# Reshaping a nanobody against mouse 5-hydroxyisourate hydrolase

The target was 5-hydroxyisourate hydrolase from Mus musculus.

Target sequence: MATESSPLTTHVLDTASGLPAQGLCLRLSRLEAPCQQWMELRTSYTNLDGRCPGLLTPSQIKPGTYKLFFDTERYWKERGQESFYPYVEVVFTITKETQKFHVPLLLSPWSYTTYRGS

Starting nanobody, numbered sequentially along the chain: EVQLVESGGGVVQPGGSLRLSCAASGFTFSDNAMYWYRQAAGIERELIASISSDGTINYVDSVKGRFTISRDNSENTMYLQMNSLRAEDTGLYYCAKLDSGFLENLPDNPEDWYVWGQGTLVTVSS

Backbone model:
């Protein structure tokens, strides 16, 4: 059976090794009113290709503010590497549930870059 | 100009072996991680093996113990030794490397982070 494509995807590259970052813990949350609390929707780990299939399904997407939390310090510690950031959080707003969002992370021990892809 | 040229594909019976090569030019090979991807008909490319510049190797579970990735930095060539081939290994095999300018261009599609070869066809059939 074909799996419907996820409206929210990521791809994590370990720029120090030049390889996809395998085994990086991600937590996806959405900001819920009126309490202004982050409600965790999913915890996932990147696969060998640095991706998290099924991070958000089409039935789960709705307009709102979302956060991707990347447990990067744990990732680096497991590799015996010191790192500067204890974690990386990327916060973004989805305004149209019909669009697809790709939020890649280029990660090194002392820097990161993210952007909105498609 | 960066070029990646795969070779060594062919038709083999189940249980057979093939050795693929990826000849690289236009960049400093020894400084770059290299990847093997494969693509079965109607399916997106999937990563099957990678080798970093320092020699760290990863495989997907479906090929572990059957495939061996290696590199020869003096010949600017990466290899994939494929043993115990199965029908599900049939597909187009690509080598890839990160595009040296991807950080400056930040392409919309992460597959555009990579420079791809043209692919070499492997067919496993009885």
């Amino acid at each position: 059976m074909a799996t419907e494509s996820s409206p929210l995807t990521t791809h994590v590259l370990d720029t120090a090794s030049g390889l996809p970052a395998q085994g990086l813990c991600l937590r996806l949350s959405r900001l819920e009113a009126p309490c202004q609390q982050w409600m965790e929707l999913r915890t996932s780990y990147t696969n060998l290709d640095g991706r998290c299939p099924g991070l958000l399904t089409p039935s789960q997407i709705k307009p709102g503010t979302y956060k991707l939390f990347f447990d990067t310090e744990r990732y680096w510690k497991e590799r015996g590497q010191e790192s500067f950031y204890p974690y990386v959080e990327v916060v973004f707003t989805i305004t149209k549930e019909t669009q697809k969002f790709h939020v890649p992370l280029l990660l090194s021990p002392w820097s990161y870059t993210t952007y909105r892809g498609s | 100009e960066v070029q990646l040229v795969e070779s060594g594909g062919g038709v083999v019976q189940p249980g057979g072996s093939l050795r693929l090569s990826c000849a690289a030019s236009g960049f400093t090979f020894s400084d770059n991680a290299m990847y093997w991807y494969r693509q079965a008909a109607g399916i997106e490319r999937e990563l099957i093996a990678s080798i970093s510049s320092d020699g760290t190797i990863n495989y997907v579970d479906s090929v572990k113990g059957r495939f061996t990735i290696s590199r020869d930095n003096s010949e600017n060539t990466m290899y994939l030794q494929m043993n115990s081939l199965r029908a599900e290994d049939t597909g187009l095999y690509y080598c890839a490397k990160l595009d040296s300018g991807f950080l400056e261009n930040l392409p919309d599609n992460p597959e555009d982070w990579y420079v791809w070869g043209q692919g070499t066809l492997v067919t496993v059939s009885s």

Every structure and binding effect here was computed, not measured.

## Step 1: Ala33Thr/Tyr59Ile/Trp113Ile

With Ala33Thr/Tyr59Ile/Trp113Ile, the nanobody ranked lower than the starting design, which remained the baseline. The variant could not be placed reliably on the target.

The binder's Ala33 and Tyr59 had only grazed the surface. Its Trp113, in the CDR3 loop, had rested against target His11, Leu13, Pro104 and Leu106 and hydrogen-bonded to Tyr115. Losing that broad ring was the likeliest cause, though the swap was not isolated.

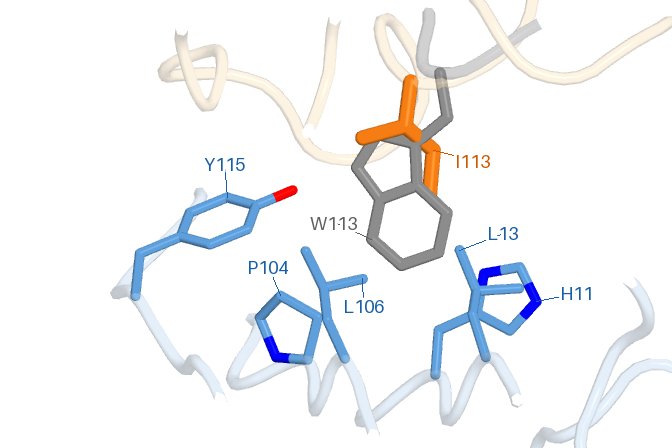
Trp113Ile, with the old side chain in gray, the new one in orange, and target His11, Leu13, Pro104, Leu106 and Tyr115 in blue. These views use one predicted model apiece and draw its polar contacts as dashes; the text counts only contacts that most of the models share.

## Step 2: Ile57Thr/Asn58Arg

The CDR2 swaps Ile57Thr/Asn58Arg made the design less likely to bind, by the model, and were dropped. Binder Ile57 had made no lasting contact, while Asn58 had leaned on target Leu48. No dependable pose emerged, so the contacts could not explain the decline.

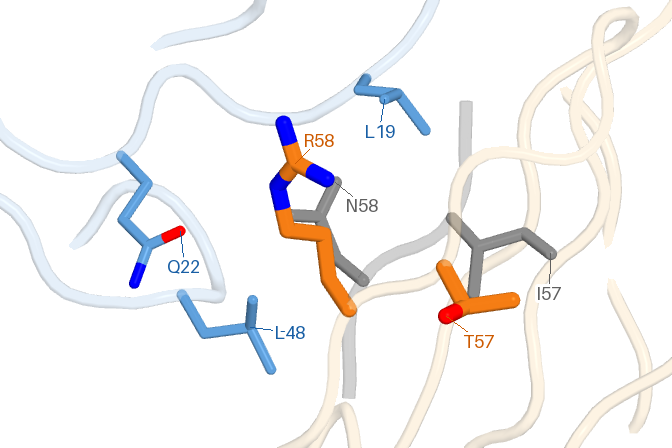
Ile57Thr/Asn58Arg beside target Leu19, Gln22 and Leu48.

## Step 3: Asp108Pro

On its own, Asp108Pro in CDR3 weakened the modelled interaction, so the baseline stood. The aspartate's backbone had hydrogen-bonded to that of target Ser118, and the variant's placement was uncertain. Proline restricts the backbone, which may have suited this version of the loop poorly.

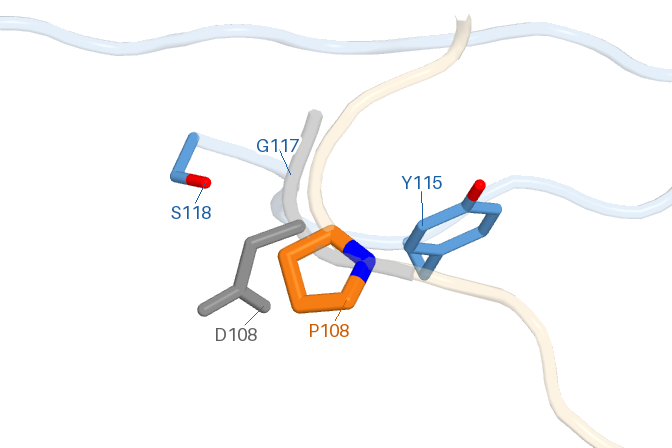
Asp108Pro near target Tyr115, Gly117 and Ser118.

## Step 4: Tyr35Glu/Ile51Leu/Trp113Ile

Tyr35Glu/Ile51Leu/Trp113Ile ranked lower and was set aside. In CDR1, Tyr35 had covered target Leu19 and Pro20 and hydrogen-bonded to the Gly18 backbone, whereas CDR2's Ile51 had hardly reached the target. A charge beside that nonpolar patch could have hurt, as could losing the tryptophan, but there was no trustworthy pose to inspect.

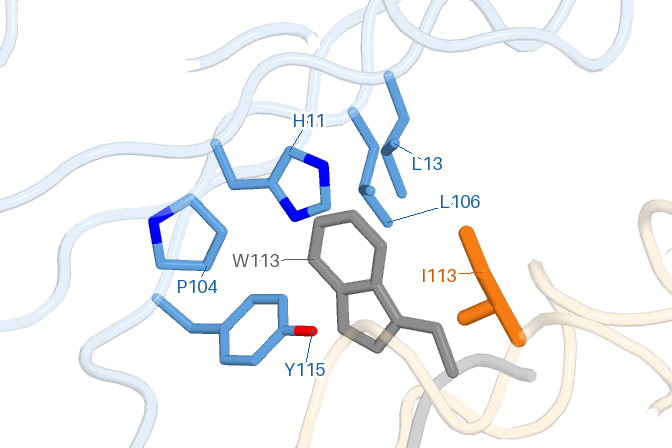
Trp113Ile among target His11, Leu13, Pro104, Leu106 and Tyr115.

## Step 5: Leu106Thr/Pro107Leu/Tyr114Leu

After the CDR3 swaps Leu106Thr/Pro107Leu/Tyr114Leu, the modelled interaction got weaker, and the baseline held. Binder Leu106 and Pro107 had both engaged target Tyr115, through packing and a backbone hydrogen bond respectively, while binder Tyr114 had brushed target His11. The variant found no convincing placement, perhaps because the loop lost nonpolar surface and stiffness together.

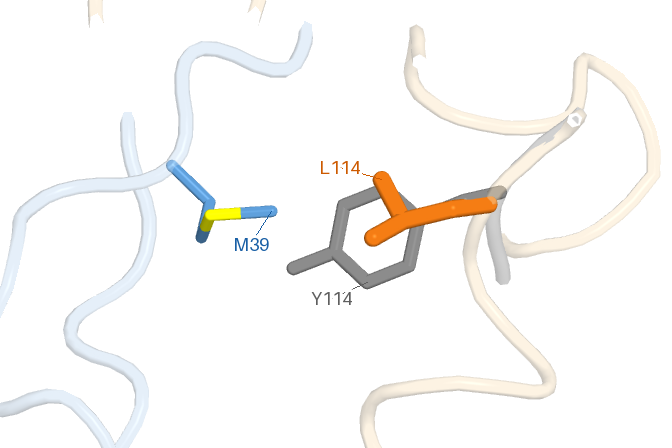
Tyr114Leu with target Met39, the old binder laid onto the new pose.

## Step 6: Leu98Met/Asp108Pro/Pro110Asp

Leu98Met/Asp108Pro/Pro110Asp, all in CDR3, ranked far higher and became the baseline.

Binder Pro110 had simply rested against target His11 and His102. Asp110 kept that packing and hydrogen-bonded to both, a carboxylate being a natural partner for histidine's ring NH. Flexible Met98 retained leucine's contacts with target Leu13 and Gly18 and also reached Thr15. Binder Pro108 added a second hydrogen bond from its backbone to target Ser118, and binder Ala33 settled against target Leu19.

No single swap could claim the gain. Since Asp108Pro alone had ranked lower, its effect probably depended on its neighbors or was outweighed by them.

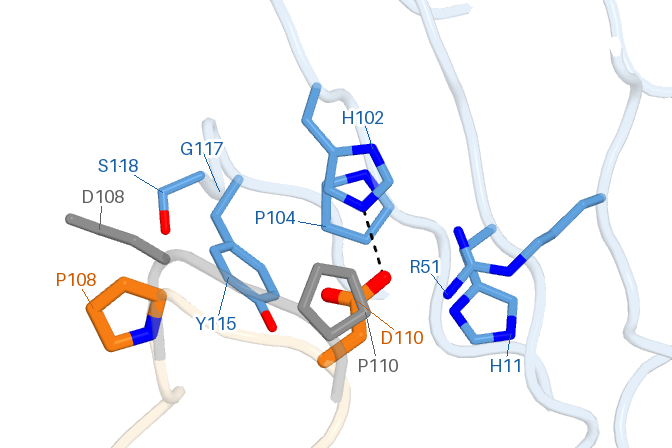
Asp108Pro/Pro110Asp with target residues including His11, His102 and Ser118.

## Step 7: Phe102Leu/Leu106Pro

With Phe102Leu/Leu106Pro in CDR3, the design was slightly more likely to bind, by the model, and both swaps were kept. At binder position 102, the smaller leucine gave up target Leu13 but stayed on target Leu106. The new proline preserved the contact with target Tyr115 and also met target Leu106. Its compact, rigid ring may have helped seat the loop.

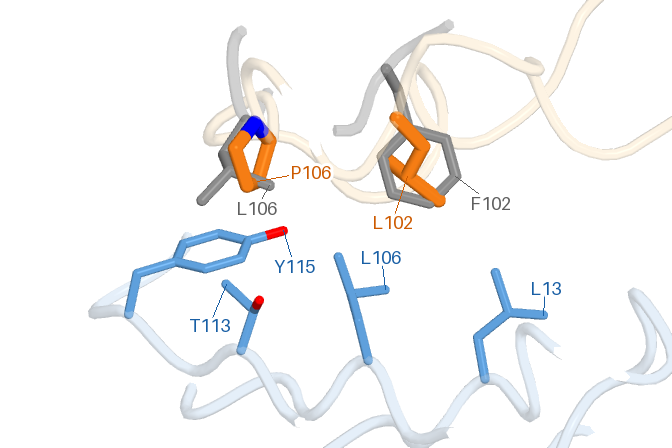
Phe102Leu/Leu106Pro against target Leu13, Leu106, Thr113 and Tyr115.

## Step 8: Pro107Phe/Pro108Lys

Pro107Phe/Pro108Lys left the ranking essentially unchanged and was not adopted. In CDR3, Phe107 lay against target Tyr115 in place of proline's backbone hydrogen bond. Binder Lys108 lost the bonds to target Ser118, but its backbone and that of binder Pro106 now bonded to Tyr115. Some packing on target Leu106 also disappeared, so gains and losses seemed to cancel.

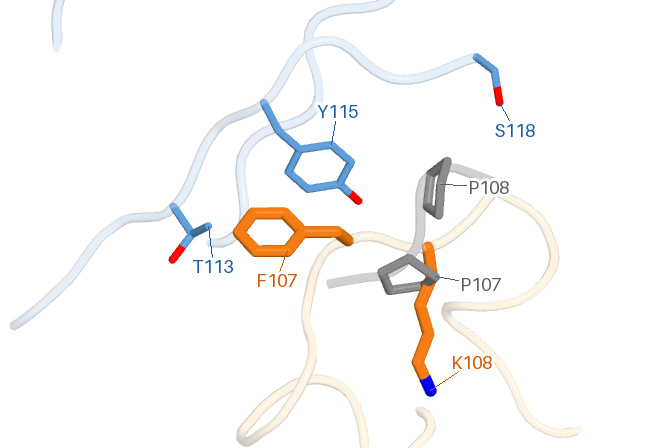
Pro107Phe/Pro108Lys alongside target Thr113, Tyr115 and Ser118.

## Step 9: Asn58Arg/Pro106Leu/Asp110Pro

The modelled interaction stayed about as strong after Asn58Arg/Pro106Leu/Asp110Pro, and the baseline was retained. CDR2's Arg58 traded contact with target Leu48 for a hydrogen bond to Gln22, while approaching the like charge of target Arg79. In CDR3, the restored leucine touched only target Tyr115, and Pro110 gave up both histidine hydrogen bonds. The arginine's bond and extra framework packing may have offset those losses.

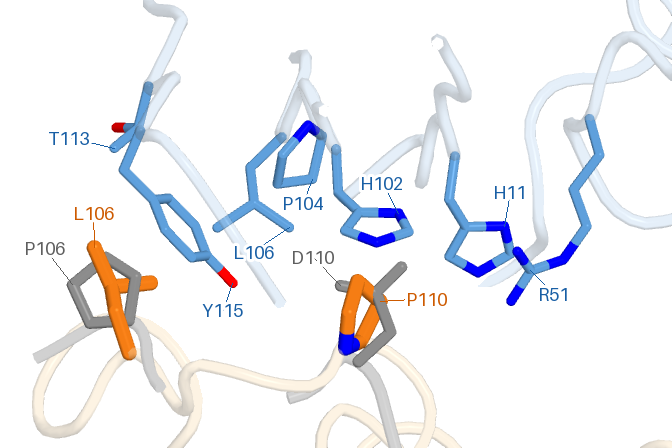
Pro106Leu/Asp110Pro with target residues including His11, His102, Leu106 and Tyr115.

## Step 10: Tyr35Ile/Ser52Met/Asn58Arg

Tyr35Ile/Ser52Met/Asn58Arg made the modelled interaction much stronger, giving a new baseline.

CDR1's Ile35 shed tyrosine's backbone hydrogen bonds and its contact with target Pro20, but stayed against target Leu19. In CDR2, Met52 pressed on that same leucine, which serine had scarcely reached, and Ser50 joined in. Framework Leu47 took over covering Pro20. Binder Arg58 hydrogen-bonded to target Gln22 while keeping contact with Leu48, despite the nearby target Arg79.

A snugger, greasier pocket around target Leu19 was a plausible explanation, although all three swaps arrived together.

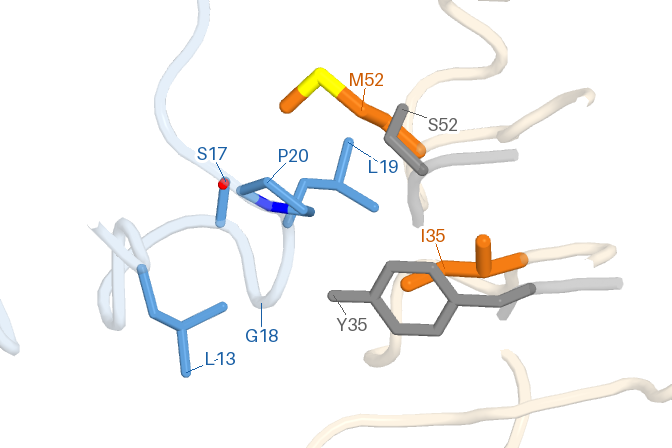
Tyr35Ile/Ser52Met around target Leu13, Ser17, Gly18, Leu19 and Pro20.

## Step 11: Trp113Met

Trp113Met ranked about level with the baseline and was not carried forward. This CDR3 methionine held on to target Leu13 and Pro104 but lost His11, Leu106 and the hydrogen bond to Tyr115, while a few contacts appeared elsewhere. Tryptophan was apparently replaceable here. The earlier isoleucine variants may have suffered from a branched shape, their companion swaps or a less forgiving baseline.

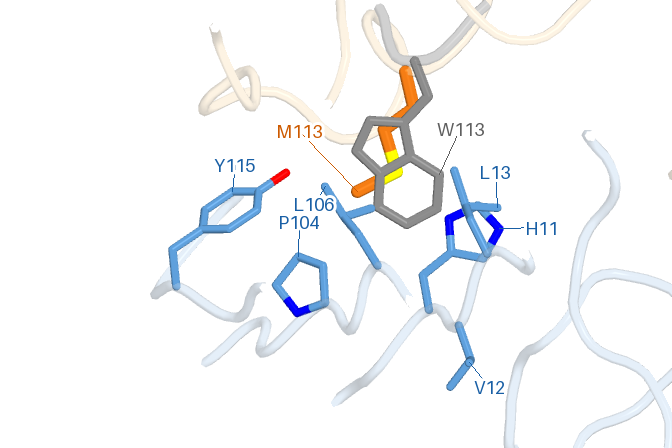
Trp113Met facing target His11, Val12, Leu13, Pro104, Leu106 and Tyr115.

## Step 12: Ile35Tyr/Met98Leu/Pro108Asp

Restoring three starting residues with Ile35Tyr/Met98Leu/Pro108Asp made the design far less likely to bind, by the model, and it was discarded. Binder Tyr35 hydrogen-bonded to the target's Ser17 backbone, but binder Ala33 left target Leu19 and framework Tyr37 lost its bond to target Asp49. In CDR3, Leu98 touched only target Gly18, and Asp108 kept one bond to Ser118. The bulky tyrosine may have nudged the interface out of register.

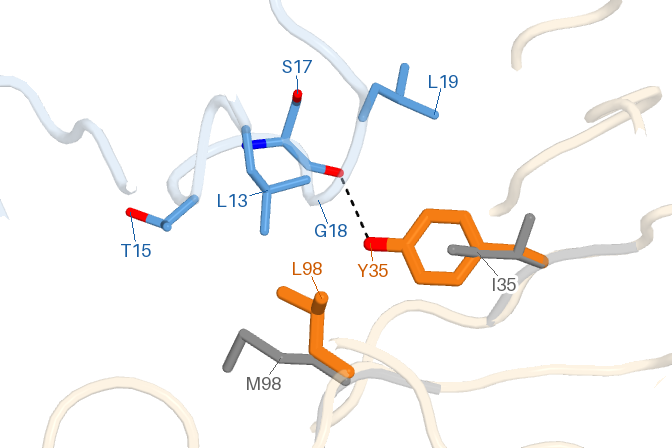
Ile35Tyr/Met98Leu with target Leu13, Thr15, Ser17, Gly18 and Leu19, the old binder laid onto the new pose.

## Step 13: Met98Leu/Leu102Ile/Pro108Asp

Met98Leu/Leu102Ile/Pro108Asp barely moved the ranking, so the baseline stayed. In CDR3, Leu98 lost target Thr15 but kept Leu13 and Gly18, Ile102 only skimmed the surface, and Asp108 preserved both bonds to target Ser118. Two of these swaps also featured in step 12, which pointed to Ile35Tyr as the main liability there.

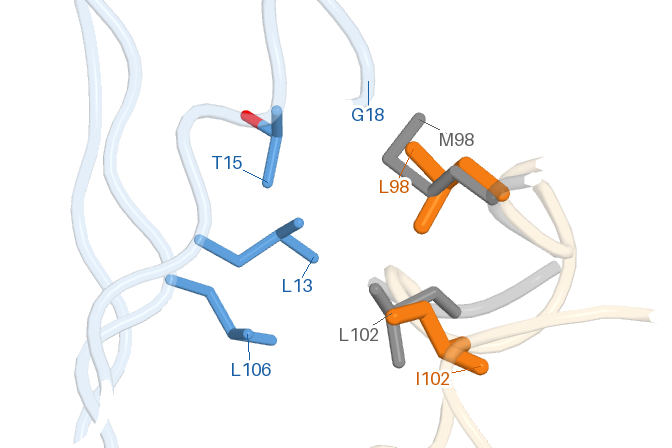
Met98Leu/Leu102Ile near target Leu13, Thr15, Gly18 and Leu106.

## Step 14: Ile35Tyr/Pro108Asp/Asp110Pro

The Ile35Tyr/Pro108Asp/Asp110Pro variant ranked far lower and was rejected. It yielded no reliable pose. The swaps put tyrosine back where isoleucine had fitted against target Leu19, and removed the carboxylate that had bonded to target His11 and His102. With Pro108Asp tolerated in step 13, those two changes were the likelier causes.

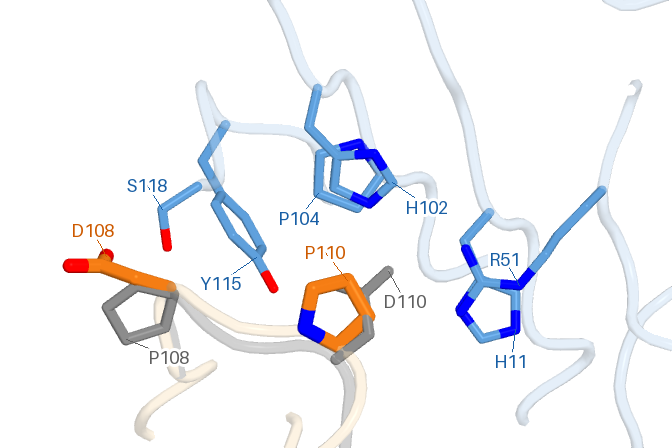
Pro108Asp/Asp110Pro with target residues including His11, His102 and Ser118.

## Step 15: Leu103His

Leu103His strengthened the modelled interaction slightly and was kept. The CDR3 leucine had touched only target Thr15. Histidine, whose ring can both donate and accept hydrogen bonds, bonded to target Thr15 and Thr113 while nestling against Thr15, Leu106 and Tyr112. The gain may have been limited because binder Leu102 and Pro106 slipped off target Leu106, and binder Pro108 lost one bond to target Ser118.

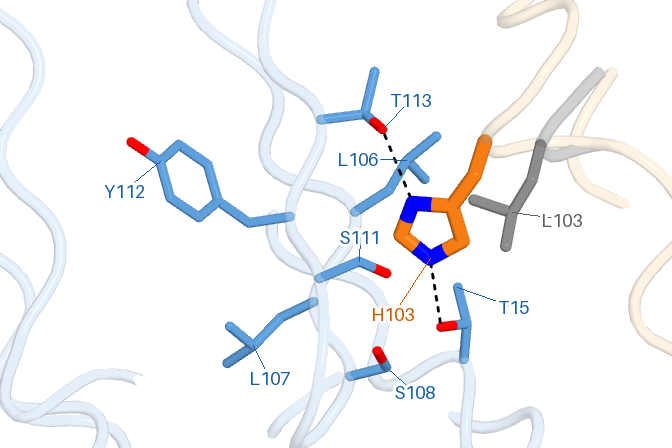
Leu103His amid target residues including Thr15, Leu106, Tyr112 and Thr113.

## The final design

Step 15 produced the best design, which ranked far higher than the start and had a confidently predicted interface. It carried Tyr35Ile/Ser52Met/Asn58Arg/Leu98Met/Phe102Leu/Leu103His/Leu106Pro/Asp108Pro/Pro110Asp.

Final sequence: EVQLVESGGGVVQPGGSLRLSCAASGFTFSDNAMIWYRQAAGIERELIASIMSDGTIRYVDSVKGRFTISRDNSENTMYLQMNSLRAEDTGLYYCAKMDSGLHENPPPNDEDWYVWGQGTLVTVSS

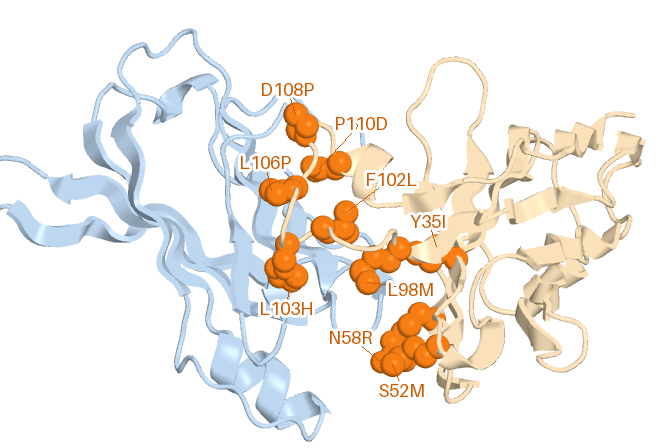
The whole final complex, with the target in pale blue, the binder in pale orange and side chains that differ from the start as orange spheres.

## What this target wants from a binder

The predictions favored nonpolar side chains around target Leu19, with compact isoleucine at binder position 35 and methionine at 52. Nearby, binder Tyr37 and Arg58 supplied hydrogen bonds to target Asp49 and Gln22, while framework Leu47 and Val60 covered target Leu48.

In CDR3, they favored sizeable hydrophobic residues over target Leu13: methionine or leucine at 98, and tryptophan or methionine at 113. Polar partners bordered these, with binder Asp110 meeting target His11 and His102, and binder His103 bridging target Thr15 and Thr113. Binder positions 107 and 108 held target Tyr115 and Ser118 through backbone bonds and tolerated other side chains in later designs.

The predictions argued most clearly against returning to bulky tyrosine at 35 once the pocket had been remodelled. Glutamate at 35 and isoleucine at 113 were also suspect, though tested only alongside other swaps, and proline at 108 was disfavored as a lone change to the starting loop.